# Side-chain substitutions at a nanobody interface with a carboxymuconolactone decarboxylase-like protein

A surface that mixes hydrocarbon with charge poses a double problem: a binder must cover the nonpolar groups without stranding the polar ones away from water. The largely helical site considered here, on a bacterial carboxymuconolactone decarboxylase-like domain-containing protein, is such a surface.

Target sequence: MKKYNPRLQAAIFEVVDNQMSAGDPPETKETFERLLGEGFSKEDVKKLIGQAICVEIYCIGKYREEFDRERYIRNLRNLPKEPEE

Starting nanobody: QVQLQESGGGLVQAGGSLRLSCAASGGTFSRYTMGWFRQAPGKEREFVAASQRLFSQTYYADSVRGRFTISRDNAKNTVYLEMNSLKPEDTAVYYCAAASDLNLFVRAPDAYDFWGQGTQVTVSS

Predicted structure:
């Protein structure tokens, strides 16, 4: 599902940063702050949120779905548990 | 394939405003990430703004943030660039581009599959 690639990781981190800056979805910043409070580093929090982003990318590509906001938010709330389709 | 056609360019005084439009035909517009790029004479094509489909996010080059606004109207298959507080440095040919809704590399021209012919924007002192 997820592949390590510095260019891809940087792009995913930019998505996380843009979501937090825009406040949309608001749960991204809430999750970021929660996971920091649980002791994860800022970089590790972005990697964890990035896993939920990758599920959405995978589902859109494989199943030709639309972005599923409810699934994304559910996966964010369950981090650090591995996101589910 | 997607065909893109820009319009709305022209000559405007510094401090003025323009609204560019890019009409798309063919393909499913609502599934594309749409971007605006520009190229001034003697310079490389540079990123201006993008409307990323995947998470409904917008991105801006630092040089235009706060002055330009990208928006889209999926019913009209059209993306817009509202340009305010224009400067002579904004003078360029402006290009509309489209990429897959899976495109994460919104600032990179090589990530875009389809390009318009461009519209000239000239900002006089």
């Amino acid at each position: 599902m997820k592949k390590y690639n510095p260019r891809l990781q940087a792009a995913i981190f930019e998505v996380v940063d843009n979501q937090m800056s825009a406040g949309d979805p608001p749960e991204t910043k809430e999750t970021f702050e929660r996971l920091l409070g649980e002791g994860f580093s800022k970089e590790d929090v972005k990697k964890l949120i990035g896993q939920a982003i990758c599920v959405e990318i995978y589902c859109i590509g494989k199943y030709r779905e639309e972005f599923d906001r409810e699934r994304y938010i559910r996966n964010l709330r369950n981090l650090p548990k591995e996101p589910e389709e | 394939q997607v065909q893109l056609q820009e319009s709305g360019g022209g000559l405007v005084q510094a401090g003025g405003s323009l609204r560019l439009s890019c009409a798309a035909s063919g393909g499913t517009f609502s599934r594309y990430t749409m971007g605006w790029f520009r190229q001034a004479p003697g310079k490389e094509r540079e990123f201006v703004a993008a409307s990323q489909r995947l998470f409904s996010q917008t991105y801006y080059a630092d040089s235009v943030r706060g002055r330009f606004t990208i928006s889209r109207d999926n019913a009209k298959n059209t993306v817009y660039l509202e340009m305010n507080s224009l400067k002579p440095e904004d003078t360029a040919v402006y290009y509309c581009a489209a990429a897959s809704d899976l495109n994460l590399f919104v600032r990179a021209p090589d990530a875009y599959d389809f390009w318009g012919q461009g519209t000239q924007v000239t900002v006089s002192s």

All structures and binding outcomes are computed predictions rather than measurements. Numbering is sequential along each chain, not by an antibody scheme. Each step modifies the best design so far, called the template.

## Step 1: Y59R+D110N

Carrying Y59R+D110N, the modeled complex appears far less stable than the template. In the binder, Tyr59 of CDR2 lies against target Glu14 and Asn18, while Asp110 of CDR3 pairs with target Arg7. Losing the ring or the negative charge could be responsible, but the variant cannot be placed reliably.

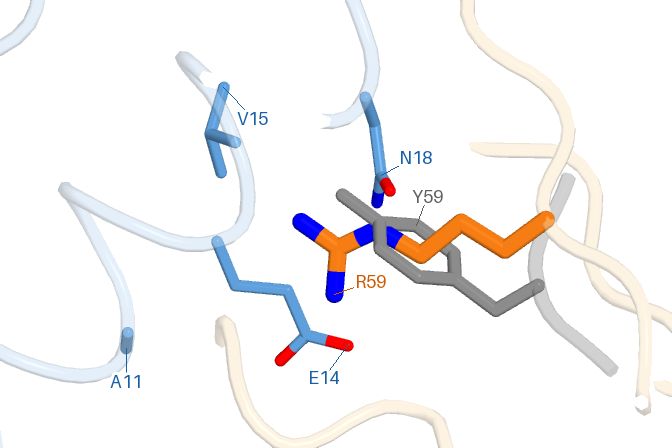
Y59R is shown with the old side chain gray, the new one orange, and target Ala11, Glu14, Val15 and Asn18 blue. Dashes in these pictures mark polar contacts in a single prediction; the text counts only contacts that most of the models share.

## Step 2: L104I

Computationally, the L104I binder binds more favorably than the template. Leu104, in CDR3, touches target Ile57; isoleucine also reaches target Ala11. Branching nearer the backbone probably fits this nonpolar patch better, although binder Gln57 loses its packing against target Gln19. The variant becomes the template.

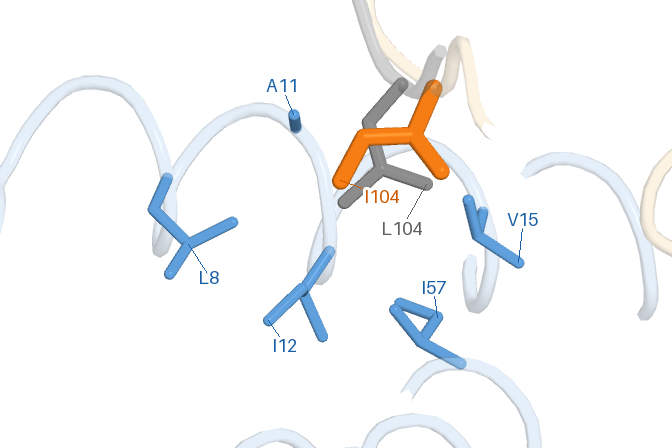
L104I is shown with target Leu8, Ala11, Ile12, Val15 and Ile57.

## Step 3: R31G+I104N

When R31G+I104N is modeled, the complex is greatly destabilized, and no dependable pose emerges. Glycine removes the CDR1 arginine that pairs with target Glu66 despite the like-charged target Arg64 nearby. Asparagine puts an amide where Ile104 meets target Ala11 and Ile57, whose side chains cannot hydrogen-bond. Either change could be costly.

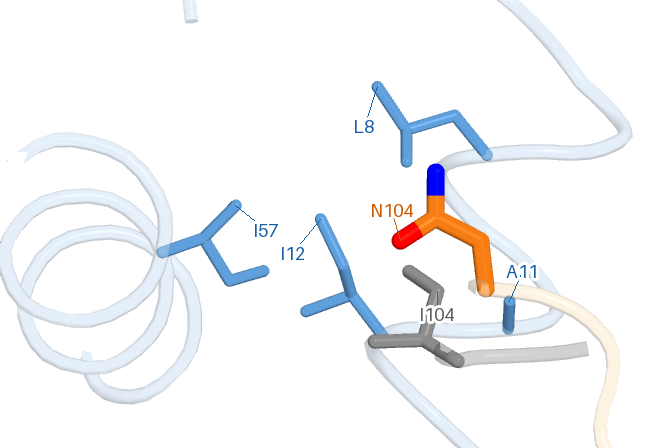
I104N is overlaid on the earlier pose, beside target Leu8, Ala11, Ile12 and Ile57.

## Step 4: S56H+Y59W

With S56H+Y59W, the predicted complex appears far more stable than the template. In CDR2, Ser56 has no lasting partner, whereas His56 hydrogen-bonds to target Glu66. Trp59 keeps tyrosine's contacts with target Glu14 and Asn18 and extends to Val15. The greater reach of these side chains seems to outweigh losses at binder Phe55, Gln57 and Arg107. Both substitutions are carried forward.

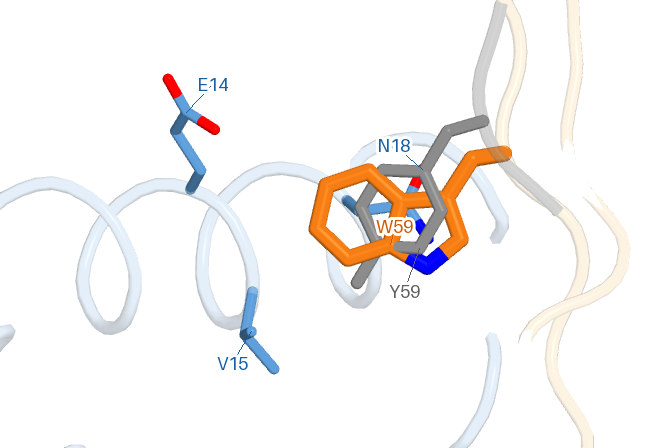
Y59W is shown with target Glu14, Val15 and Asn18.

## Step 5: R31Q+F105E

The R31Q+F105E binder is computed to bind less favorably than the template. Gln31 removes the like charge near target Arg64 but finds no regular partner. In CDR3, Phe105 covers target Arg7, Leu8 and Ala11, while glutamate engages only Arg7. Its new salt bridge may be poor compensation for the nonpolar contact lost.

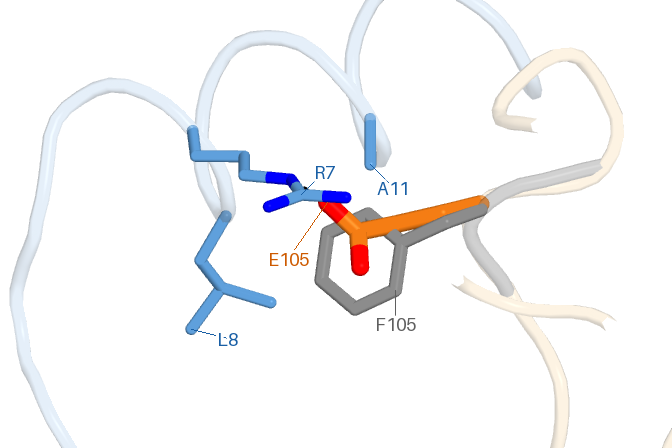
F105E is shown with target Arg7, Leu8 and Ala11.

## Step 6: F55L+R107T

When F55L+R107T is modeled, the complex is stabilized. In CDR2, Leu55 retains phenylalanine's contacts with target Val15 and Phe67 but gives up Ile53 and Ile57. In CDR3, Thr107 hydrogen-bonds to target Glu14, which arginine only grazes in the template. Binder His56 gains packing against target Phe67 and binder Gln57 against target Gln19, while binder Leu102 leaves target Ile60 and Gly61. The smaller side chains may let CDR2 settle better, and both enter the template.

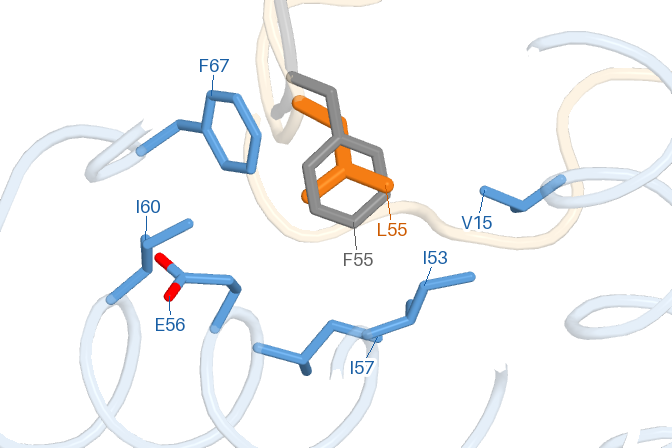
F55L is shown with target Val15, Ile53, Glu56, Ile57, Ile60 and Phe67.

## Step 7: F105G

Carrying F105G, the modeled complex appears far less stable than the template. The ring spans target Arg7, Leu8 and Ala11, whereas glycine scarcely reaches Ala11. Binder Asp110 also loses its salt bridge to target Arg7, suggesting that phenylalanine both covers the helix and steadies its own loop.

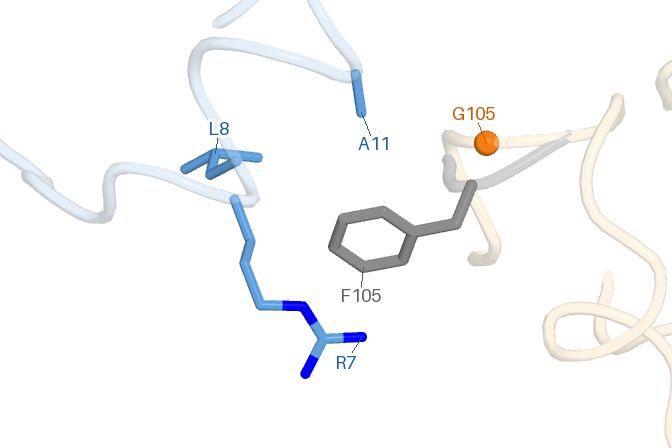
F105G is shown with target Arg7, Leu8 and Ala11.

## Step 8: I104F+T107H

Computationally, the I104F+T107H binder binds much less favorably than the template. His107 preserves the hydrogen bond to target Glu14, while Phe104 keeps target Ile57 but loses Ala11. Despite gains at binder Gln57 and Leu102, Leu55 loses its packing and His56 its hydrogen bond, so the added bulk may unseat part of CDR2.

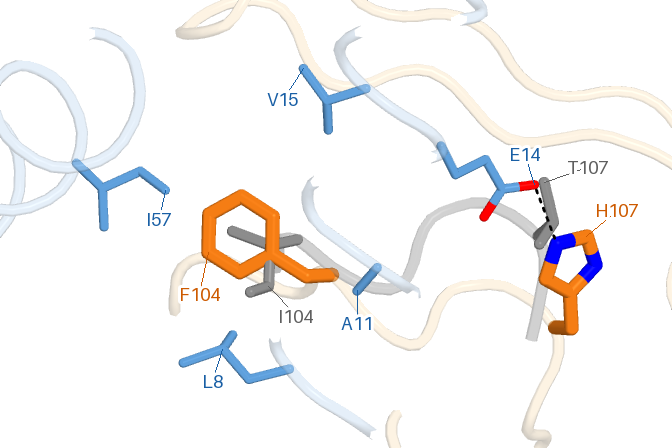
I104F+T107H is shown with target Leu8, Ala11, Glu14, Val15 and Ile57.

## Step 9: W59Y

When W59Y is modeled, the complex is destabilized. Tryptophan lies across target Glu14, Val15 and Asn18; tyrosine here meets only Asn18. This reversion isolates position 59 and suggests that the breadth of the indole matters beyond aromaticity alone.

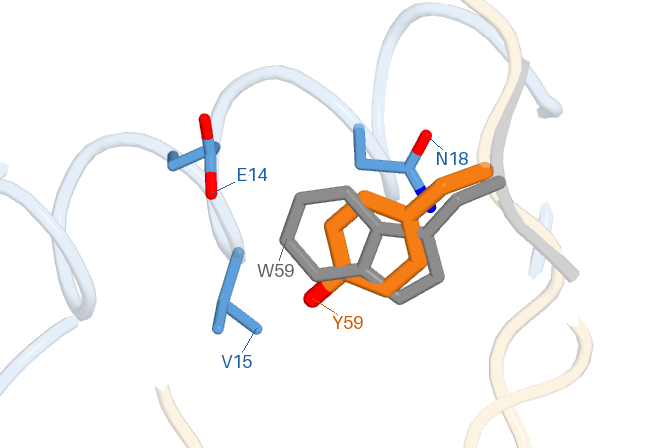
W59Y is shown with target Glu14, Val15 and Asn18.

## Step 10: H56F+I104V

With H56F+I104V, the predicted complex appears far less stable than the template. Phe56 lacks histidine's hydrogen-bonding nitrogens and leaves target Glu66 and Phe67, while the shorter Val104 leaves target Ala11 and Ile57. The whole binder shifts, also losing contacts at Leu55 and Thr107, which obscures each substitution's share.

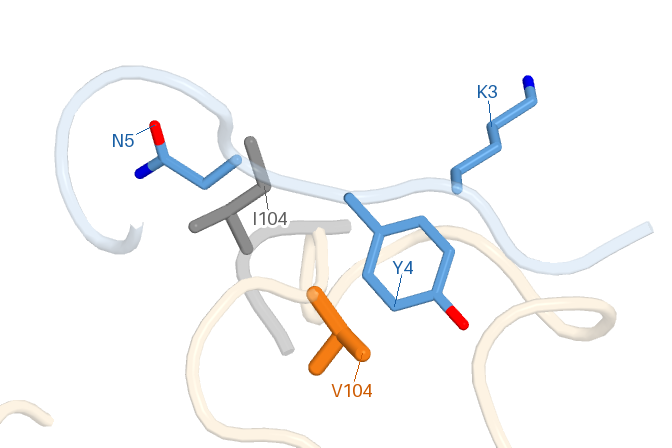
I104V is shown near target Lys3, Tyr4 and Asn5, with the old binder superimposed on the new pose.

## Step 11: Q57S+T107R

The Q57S+T107R binder is computed to bind far less favorably than the template. Binder Gln57 rests against target Gln19 and hydrogen-bonds to the backbone of target Asp24; the shorter serine bonds to target Asn18 instead. Arg107 replaces threonine's hydrogen bond to target Glu14 with a salt bridge, and binder Leu102 gains packing. However, Leu55 loses its packing and His56 its hydrogen bond, which may outweigh these gains.

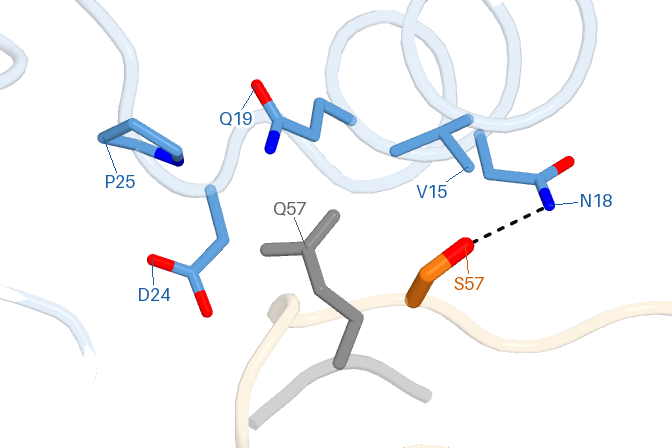
Q57S is shown with target Val15, Asn18, Gln19, Asp24 and Pro25.

## Step 12: T58S+T107I

When T58S+T107I is modeled, the complex is strongly destabilized, and its geometry is uncertain. Thr58, in CDR2, bonds to target Asn18 through its backbone, as serine could in principle. Isoleucine lacks the hydroxyl that Thr107 offers target Glu14, a plausible but unproven cause.

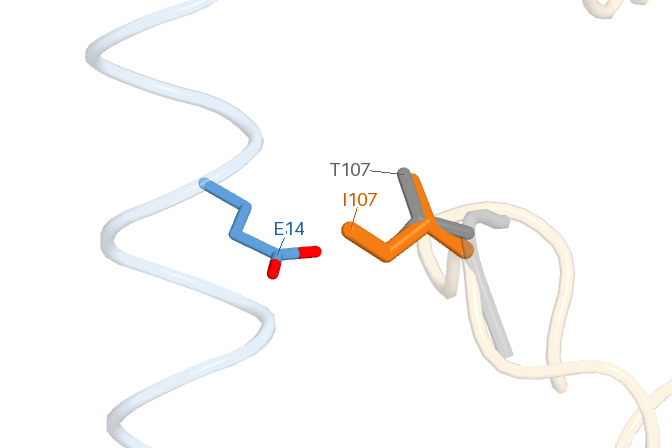
T107I is overlaid on the earlier pose, beside target Glu14.

## Step 13: W59A+F105M

Carrying W59A+F105M, the modeled complex appears far less stable than the template. Alanine removes the ring over target Glu14, Val15 and Asn18, and flexible methionine replaces the one over target Arg7, Leu8 and Ala11. Lost aromatic packing would fit steps 7 and 9, although no trustworthy pose supports that reading.

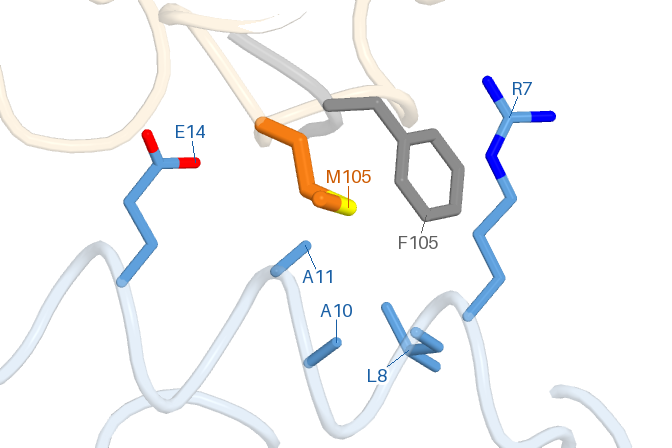
F105M is shown with target Arg7, Leu8, Ala10, Ala11 and Glu14.

## Step 14: R53Q+T58K

Computationally, the R53Q+T58K binder binds much less favorably than the template. In CDR2, neutral Gln53 forfeits arginine's salt bridge to target Glu66, while Lys58 keeps the backbone bond to target Asn18. Binder Arg31 and Gln57 gain contacts, but Leu55 disengages and His56 no longer bonds to Glu66. Arg53 may therefore help anchor the loop, though lysine could also disturb it.

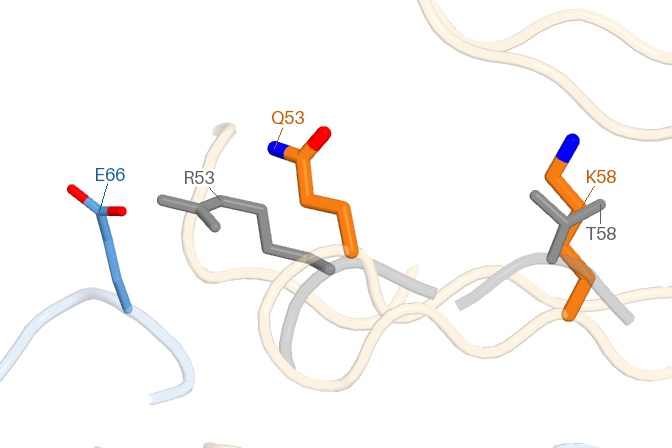
R53Q+T58K is shown with target Glu66.

## Step 15: H56S+W59Y

When H56S+W59Y is modeled, the complex is greatly destabilized. Ser56 loses histidine's contacts with target Glu66 and Phe67, and Tyr59 again retains only target Asn18. The penalty exceeds that of W59Y alone, implying that His56 makes its own contribution.

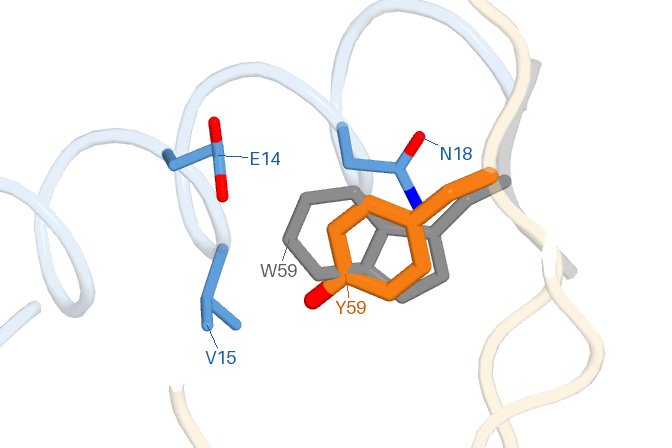
W59Y is shown with target Glu14, Val15 and Asn18.

## Step 16: L54F

With L54F, the predicted complex appears less stable than the template. Leu54, in CDR2, touches target Ile60, and phenylalanine adds target Ile57. These contacts do not explain the decline.

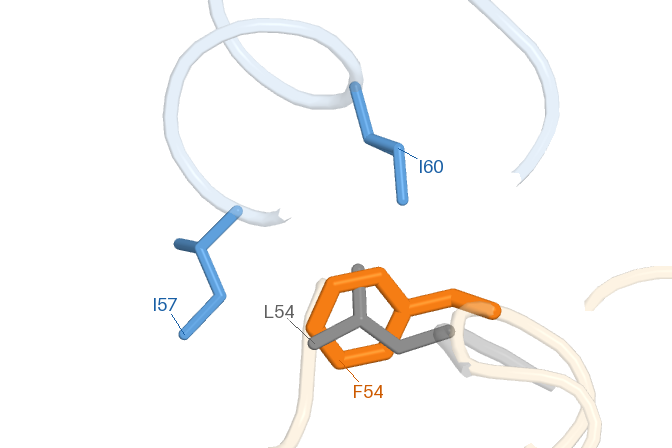
L54F is shown with target Ile57 and Ile60.

## F55L+S56H+Y59W+L104I+R107T

The best design overall is the template from step 6, predicted to bind far more favorably than the starting nanobody, with a confidently modeled interface.

Final sequence: QVQLQESGGGLVQAGGSLRLSCAASGGTFSRYTMGWFRQAPGKEREFVAASQRLLHQTWYADSVRGRFTISRDNAKNTVYLEMNSLKPEDTAVYYCAAASDLNIFVTAPDAYDFWGQGTQVTVSS

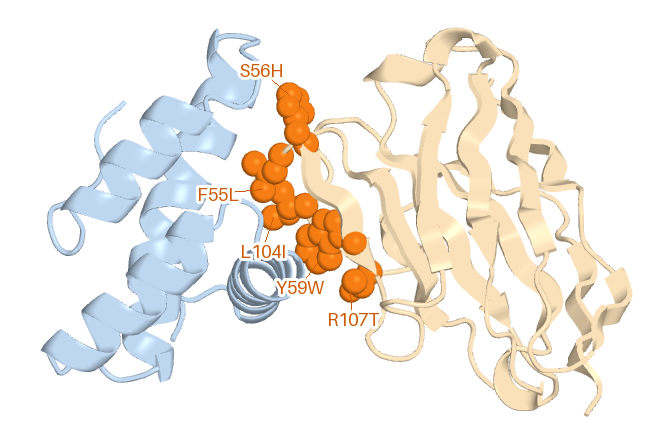
The final complex is shown with the target pale blue, the binder pale orange, and side chains differing from the start as orange spheres.

The predictions favor an interface carried by CDR2 and CDR3. Along the target helix from Arg7 to Asn18, they prefer broad rings at binder Trp59 and Phe105, with the branched Ile104 bridging target Ala11 and Ile57. Leucine is preferred to phenylalanine at binder position 54 and, when introduced with Thr107, at 55.

The favored polar arrangement sets binder Arg53 and His56 against target Glu66, Thr107 against target Glu14, Asp110 against target Arg7, and Gln57 against the backbone of target Asp24, although this evidence comes from paired substitutions. The predictions argue against shrinking the rings at 59 and 105, and against the tested pairs that make 104 polar, smaller or bulkier. Nor do they reward a new salt bridge or extra packing when established CDR2 contacts with target Phe67 and Glu66 are lost.